Designing a nanobody against a Meloidogyne CUB domain protein

The target is a CUB domain-containing protein from Meloidogyne, the root-knot nematodes, and the sequence used may be just one domain of it. The site spans two strand segments, a short helical stretch and nearby loops.

Target sequence: MKHALEYLTITGTSSEQNELTGTIGNDDFTSREFSSCHWHLQAPQGKLIELEVVRLGSQTSCHEACFYGNVEFKLRADFTRTGIRMCCQSDIPPTGLKLLSETNLVVLSLYTRKGTQTFTLRHRYI

Starting nanobody (VHH): EVQLVESGGGVVQPGGSLRLSCVASRITDSIYFMAWYRQTPGNQRDWLATILYRGSTYYADSVKGRFTVSRDNAKNTVYLQMNSLRPEDTALYYCRDMQHMYWGQGTLVTVSS

Predicted structure:
Amino acid sequence: MKHALEYLTITGTSSEQNELTGTIGNDDFTSREFSSCHWHLQAPQGKLIELEVVRLGSQTSCHEACFYGNVEFKLRADFTRTGIRMCCQSDIPPTGLKLLSETNLVVLSLYTRKGTQTFTLRHRYI
Amino acid sequence: EVQLVESGGGVVQPGGSLRLSCVASRITDSIYFMAWYRQTPGNQRDWLATILYRGSTYYADSVKGRFTVSRDNAKNTVYLQMNSLRPEDTALYYCRDMQHMYWGQGTLVTVSS
Repeated sequence: MKHALEYLTITGTSSEQNELTGTIGNDDFTSREFSSCHWHLQAPQGKLIELEVVRLGSQTSCHEACFYGNVEFKLRADFTRTGIRMCCQSDIPPTGLKLLSETNLVVLSLYTRKGTQTFTLRHRYI
Repeated sequence: EVQLVESGGGVVQPGGSLRLSCVASRITDSIYFMAWYRQTPGNQRDWLATILYRGSTYYADSVKGRFTVSRDNAKNTVYLQMNSLRPEDTALYYCRDMQHMYWGQGTLVTVSS
């Protein structure tokens, strides 16, 4: 269905992390090719971005190999490399998973070719 | 296809230590994001620790201060040093390649007197 690109400036503090939710697809969605949405999260130069992933995936997106879609977190400076990919709530601890970028820029991507793919995370810079 | 092999499990007394290894083979690029999990019968796998390529680490509260994850990039290996082991640490321990979405077969740790 829709491909989107979002830009988000990270302004959070350590005690008041901002929350971001992303969703792509729906329960009836099916396609041979992936639909995608991307977020470019940017902190001030010289800062790093901390993400706390608290929810991700759905029953329709969850698969051992993420065949139906995933959330991809590109945390490294070289964005041509494959990021961290997850598609099931069980891919993270019940209390969430903290990730730290290498630079002031993170690219998040949602992909789906069947059903709904989603995430909820908190973010801040440090 | 990436293959992950865990080793180093065994039987230890409470308060003891073990060092687990996870060797990645058939890799076309460097291992960037590896995690350790454990599983008891009838339960989902529990996340324990994560290590990124440059050595940044993250730990579940239940193991923070007792377990240390590390890596040797030349050997494509990650380690889990487990200290101050308790009976509740008894489980099958897995490593996972979070970049390519592969799991190892697991290594058994038993903590008992």

All structures and binding changes here are computed, with nothing measured at the bench. Numbering runs sequentially along each chain, not by an antibody scheme. Each trial mutates the best binder so far, the incumbent, and residues belong to the binder unless identified as the target's.

Trial 1 is p.Ile31Leu/p.Gln99Tyr/p.Met101Gly. Ile31 in CDR1 has no steady contact, while in CDR3 Gln99 hydrogen-bonds to the target's Thr82 backbone and Met101 rests on target Cys66 and Arg85. If these mutations are applied, predicted binding goes down. No reliable pose emerges. Losing the methionine's packing may contribute, but the effects cannot be separated.

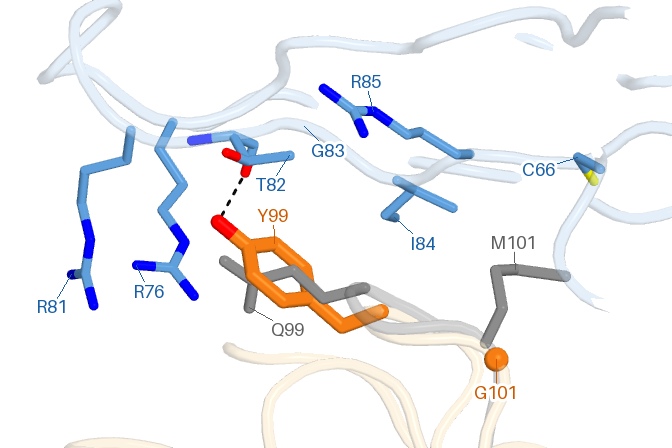
Mutations p.Gln99Tyr/p.Met101Gly near target Cys66, Thr82 and Arg85, with old side chains gray, new ones orange and target residues blue. The close-ups each come from a single predicted structure, whose polar contacts are dashed; some don't hold up in repeat predictions, and the text doesn't count them.

Trial 2, p.Arg96Gln, replaces a CDR3 arginine that forms a salt bridge with target Asp91. With this change, the complex is expected to form far less readily. The pose is uncertain, but neutral glutamine cannot make the bridge, which suggests this incumbent relies on a charged partner for the aspartate.

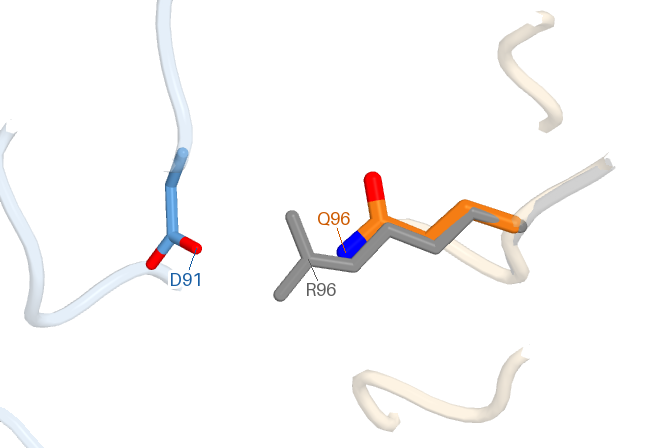
Mutation p.Arg96Gln overlaid on the earlier pose, beside target Asp91.

Trial 3 is p.Leu52Phe/p.Arg96Lys, changing the same bridging arginine and a CDR2 leucine with no steady contact. Engineered into the incumbent, the pair loosens predicted binding. The binder cannot be placed with confidence. Lysine keeps the charge, so its different reach or the added bulk at 52 could be responsible.

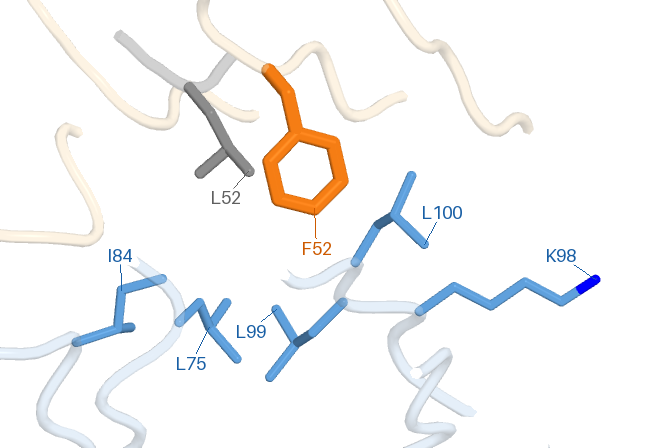
Mutation p.Leu52Phe near target Lys98, Leu99 and Leu100.

Trial 4 is p.Tyr32Thr/p.Phe33Trp/p.His100Leu. In CDR1, Tyr32 lies against target Arg76 and Phe33 against target Ile84 and Leu99, while His100 in CDR3 grazes target Arg85. Owing to these mutations, the modelled complex weakens. With no dependable pose, contacts cannot explain why.

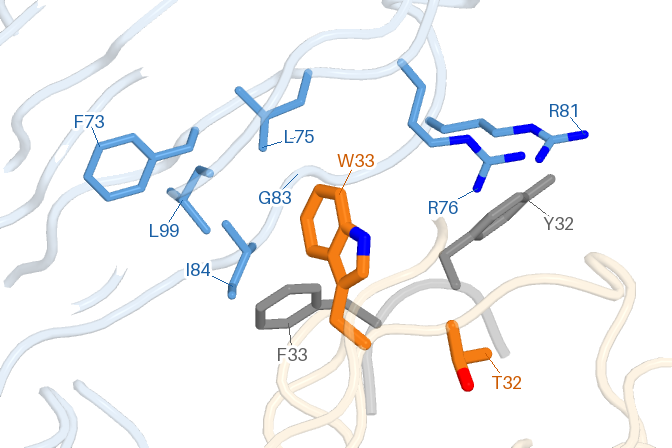
Mutations p.Tyr32Thr/p.Phe33Trp near target Arg76, Ile84 and Leu99.

Trial 5 is p.Met98Phe in CDR3. Met98 makes a backbone-to-backbone hydrogen bond with target Arg85 and leans on target Met86. If phenylalanine goes in, predicted binding rises sharply, and this becomes the incumbent. Phe98 keeps both contacts and also packs against target Asp91. Elsewhere, Phe33 reaches target Leu97 and Arg54 reaches target Leu100, while Gln99 stops packing against target Thr82. The rigid ring probably fills the space between strand and helix better than methionine does.

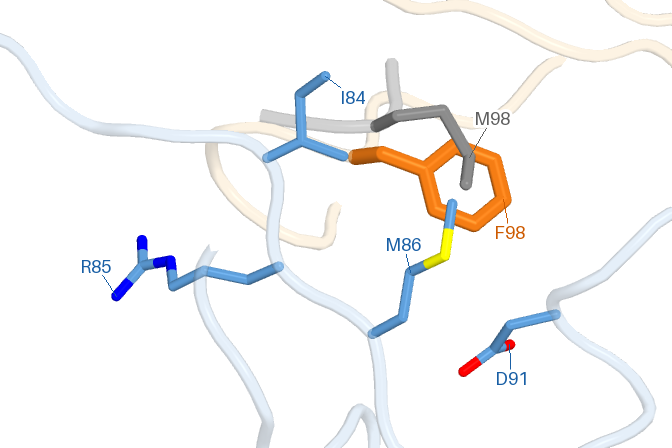
Mutation p.Met98Phe with target Arg85, Met86 and Asp91.

Trial 6, p.Tyr32Phe, removes the hydroxyl from a ring now touching target Arg76 and Ile84. The complex is predicted to form about as readily, so the incumbent stays. Phe32 has no steady contact, but Ile31 picks up target Arg76, perhaps compensating.

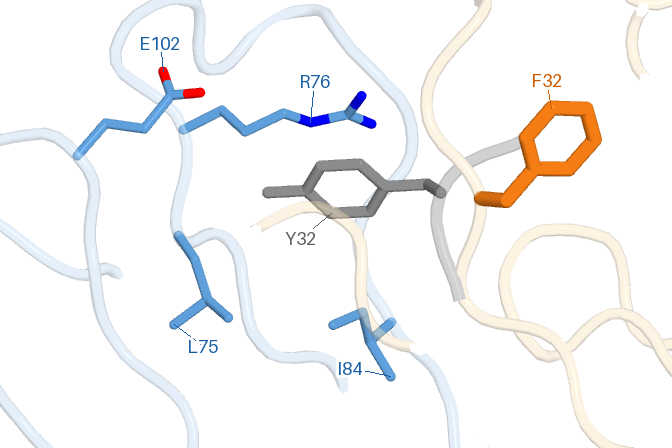
Mutation p.Tyr32Phe near target Leu75, Arg76 and Ile84.

Trial 7, p.Phe98Val, replaces the ring lying against target Met86 and Asp91. Built into the incumbent, it greatly loosens predicted binding. Val98 still touches target Asp91 but loses target Met86 and the backbone bond to target Arg85. Despite new contacts elsewhere in CDR3, Asp29 loses its salt bridges to target Arg76 and Arg81. Valine seems too short to seat the loop in the same way.

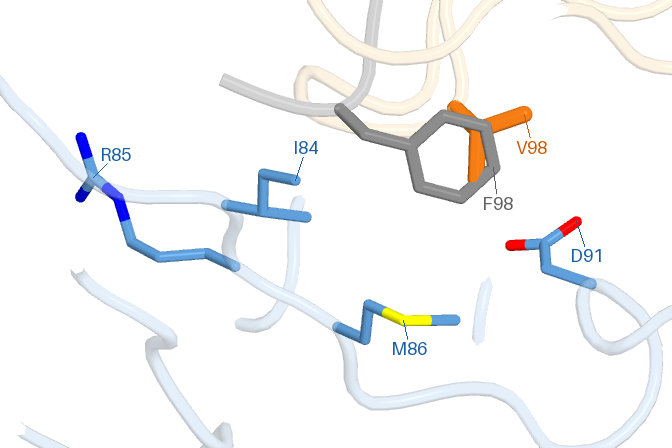
Mutation p.Phe98Val with target Arg85, Met86 and Asp91.

Trial 8 is p.Tyr53Leu/p.Gln99Asp. Tyr53 in CDR2 has no steady contact, and Gln99 bonds through its backbone to target Arg85. Owing to the pair, the modelled complex strengthens, and both mutations are carried forward. Asp99 forms a salt bridge with target Arg76, which Leu53 brushes and the Ser30 backbone now hydrogen-bonds to. Tyr32 gains target Leu75 and Leu100. An acid plausibly suits this arginine-rich area, though neither mutation is tested alone.

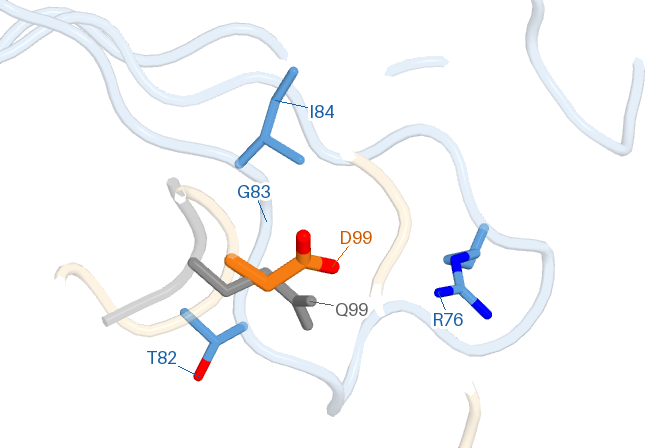
Mutation p.Gln99Asp near target Arg76 and Thr82.

Trial 9 is p.Ser30Asp/p.Phe33Leu/p.Arg96Ile. The Ser30 backbone bonds to target Arg76, and Phe33 covers target Ile84, Met86 and Leu97. Arg96 bridges to target Asp91 and bonds to the target's Glu64 backbone. If all three are applied, predicted binding goes up, giving a new incumbent.

The Asp30 backbone bonds to target Arg81, Leu33 keeps target Ile84 and Leu97, and Ile96 makes no steady contact. Framework Arg45 now bridges to target Asp91, which may be why Arg96 is dispensable here, unlike in trial 2. His100 gains a backbone bond to target Arg85 and Trp103 meets target Ala65, while Met101 leaves target Cys66. No single mutation can take the credit.

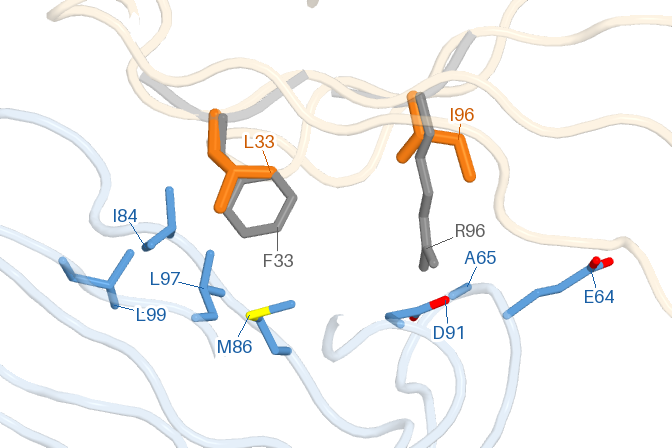
Mutations p.Phe33Leu/p.Arg96Ile near target Glu64, Ile84, Asp91 and Leu97.

Trial 10 is p.Leu52Thr/p.Phe98Gly. Leu52 skims target Leu97 and Lys98, while Phe98 engages target Arg85, Met86 and Asp91. With both changes, the complex is expected to form far less readily. There is no trustworthy pose, but removing the whole side chain at 98 is the likelier cause.

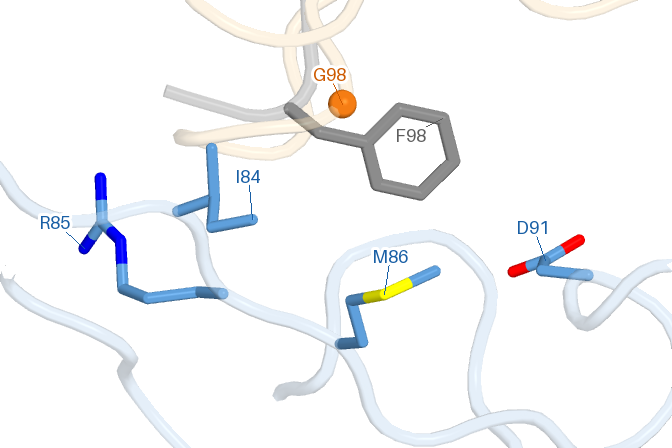
Mutation p.Phe98Gly overlaid on the earlier pose, near target Met86 and Asp91.

Trial 11 revisits p.Tyr32Phe, now that Tyr32 sits on target Leu75 and Ile84 and hydrogen-bonds to the target's Leu100 backbone. In this incumbent, the mutation roughly preserves predicted binding and is not adopted. Phe32 loses the hydrogen bond but keeps the packing and adds target Arg76, to which Asp30 also gains a salt bridge. The hydroxyl appears optional.

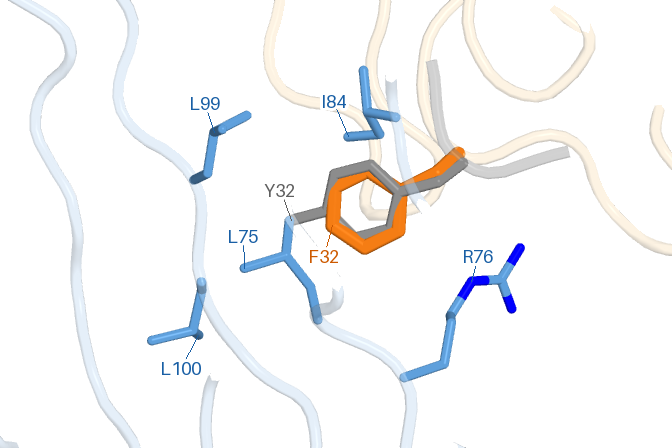
Mutation p.Tyr32Phe with target Leu75, Arg76, Ile84 and Leu100.

Trial 12, p.Phe98Gln, puts a polar amide where the ring meets target Met86 and Asp91. Owing to it, the modelled complex weakens greatly. Gln98 keeps the backbone pairing with target Arg85, adds a side-chain bond to that backbone, and touches target Ile84 and Met86. However, Tyr37 and Arg45 lose their bonds to target Asp91, and His100 loses its bond to target Arg85. The ring may therefore help position its neighbours.

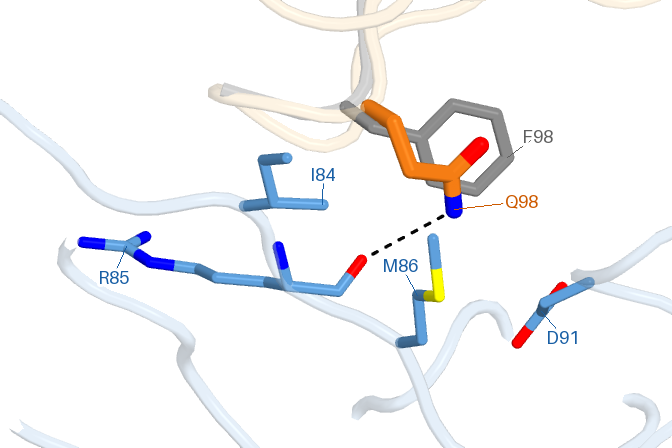
Mutation p.Phe98Gln with target Ile84, Arg85, Met86 and Asp91.

Trial 13 is p.Phe98Val/p.Asp99Ile. Phe98 has the same contacts as before, while Asp99 now only grazes target Thr82 through Arg85. If the pair is applied, predicted binding drops steeply. No pose is convincing, though valine alone did similar damage in trial 7 and may be explanation enough.

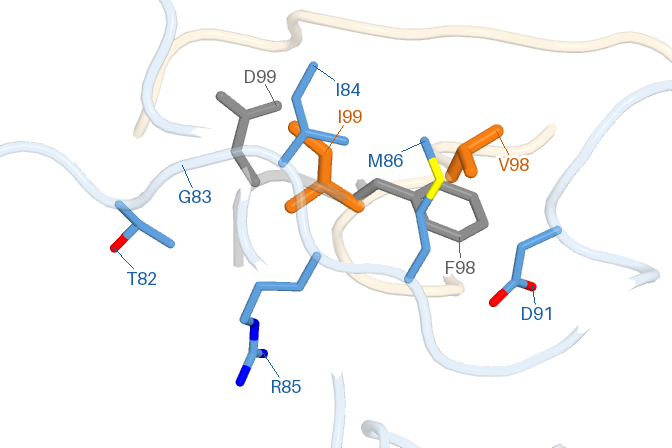
Mutations p.Phe98Val/p.Asp99Ile near target Thr82, Arg85, Met86 and Asp91.

Trial 14 is p.Tyr32Leu/p.Leu52Phe. Tyr32 contacts target Leu75, Ile84 and Leu100, and Leu52 lightly touches target Leu97 and Lys98. If the binder takes both, the complex is predicted to form far less readily. Leu32 meets target Leu75, Arg76 and Glu102, and Phe52 meets target Leu99 and Leu100. The pose shifts, however, taking Trp47 off target Pro94 and Tyr58 off target Pro93. The new packing seems to come at the expense of the proline loop.

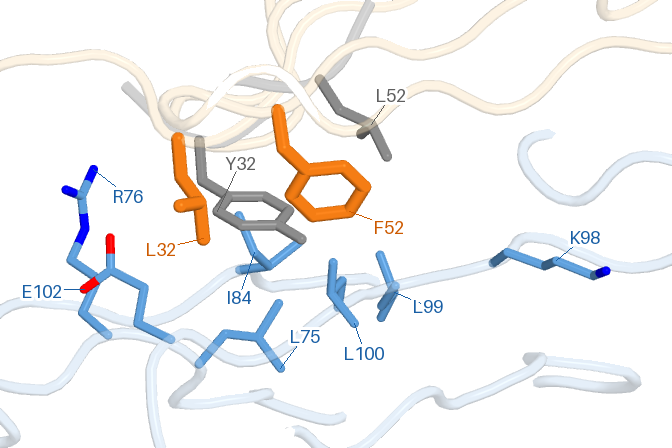
Mutations p.Tyr32Leu/p.Leu52Phe near target Leu75, Arg76, Leu99 and Leu100.

Trial 15, p.Phe98Leu, swaps the ring on target Met86 and Asp91 for a branched hydrophobic side chain. Engineered into the incumbent, it greatly loosens predicted binding. Leu98 only brushes target Ile84 and Arg85, His100 and Met101 lose their hold on that arginine, and Trp103 leaves target Glu64. Hydrophobicity without the ring's size and shape appears insufficient.

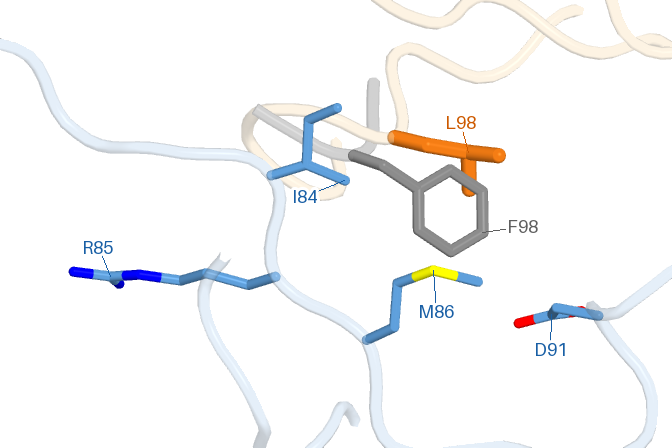
Mutation p.Phe98Leu with target Ile84, Arg85, Met86 and Asp91.

Trial 16 is p.Tyr58His/p.Phe98His. Tyr58 in CDR2 rests on target Pro93 and Leu97 and bonds to the target's Lys98 backbone, while Phe98 holds target Arg85, Met86 and Asp91. Owing to the two histidines, the modelled complex weakens greatly. Both keep the packing, and His98 even adds a bond to the target's Arg85 backbone, but position 58 and His100 lose their hydrogen bonds. Smaller, more polar rings may suit these spots poorly, though their separate effects are unknown.

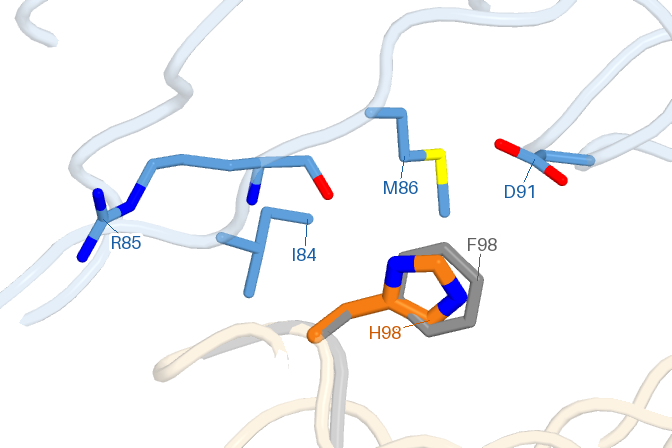
Mutation p.Phe98His with target Arg85, Met86 and Asp91.

Trial 17 is p.Leu33Tyr/p.Tyr58Leu/p.Asp99Trp. Leu33 touches target Ile84 and Leu97, Tyr58 contacts target Pro93, Leu97 and Lys98, and Asp99 skims target Thr82 through Arg85. If these are applied, predicted binding falls sharply. The pose is unresolved, so crowding at 33 or 99 and loss of the ring at 58 remain guesses.

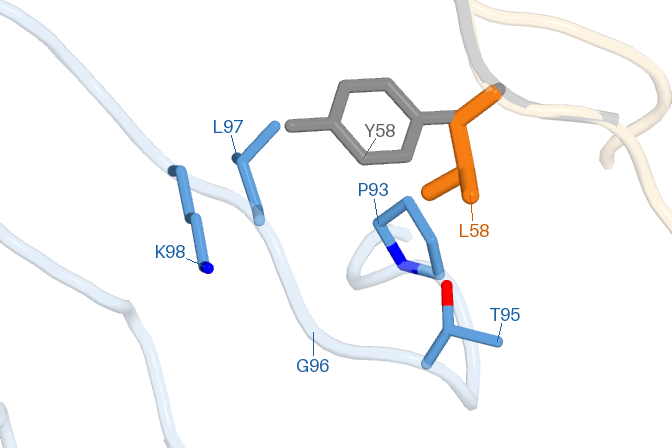
Mutation p.Tyr58Leu overlaid on the earlier pose, near target Pro93, Leu97 and Lys98.

Trial 18, p.Asp30Ser/p.Leu33Phe/p.Asp99Gln, returns three positions to their starting residues. The Asp30 backbone bonds to target Arg81, and Leu33 and Asp99 sit as just described. With these changes, the complex is expected to form less readily. Ser30 bonds to target Arg76, Phe33 adds target Leu99, and Gln99 bonds to target Thr82 and Arg85. Yet Phe98 loses target Met86, and His100 loses its bond to target Arg85. Poorer CDR3 seating or less negative charge near the target's arginines could explain the result.

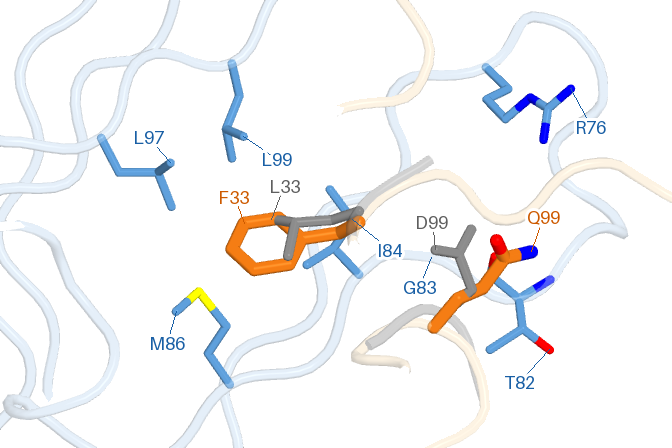
Mutations p.Leu33Phe/p.Asp99Gln near target Thr82, Ile84, Leu97 and Leu99.

The best design overall is the incumbent from trial 9, predicted to bind far better than the start. It carries p.Ser30Asp/p.Phe33Leu/p.Tyr53Leu/p.Arg96Ile/p.Met98Phe/p.Gln99Asp.

Final sequence: EVQLVESGGGVVQPGGSLRLSCVASRITDDIYLMAWYRQTPGNQRDWLATILLRGSTYYADSVKGRFTVSRDNAKNTVYLQMNSLRPEDTALYYCIDFDHMYWGQGTLVTVSS

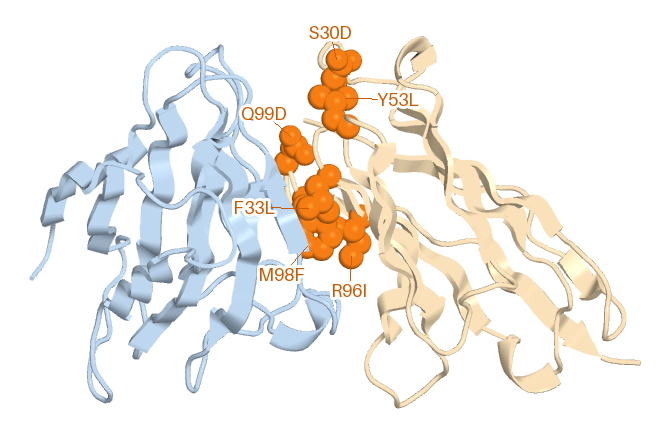
The whole final complex, with the target pale blue, the binder pale orange and side chains that differ from the start as orange spheres.

Above all, the predictions favor phenylalanine at binder position 98, its backbone paired with target Arg85 and its ring against target Met86 and Asp91. They also favor a positive partner for target Asp91, supplied first by Arg96 and later by Arg45, with Tyr37 alongside. Around this core, Trp47 and Tyr58 lay aromatic rings on the target's proline loop, His100 and Met101 hold target Arg85, and Trp103 covers target Glu64 and Ala65.

Position 32 accepts tyrosine or phenylalanine. Leucine at 33, against target Ile84 and Leu97, and aspartates at 30 and 99, near the target's arginines, are favored, although only tested in combinations. The predictions argue against smaller aliphatic or polar residues at 98 and against leaving target Asp91 without a charged partner. More tentatively, since these never occur alone, they disfavor phenylalanine at 52 and replacing Tyr58.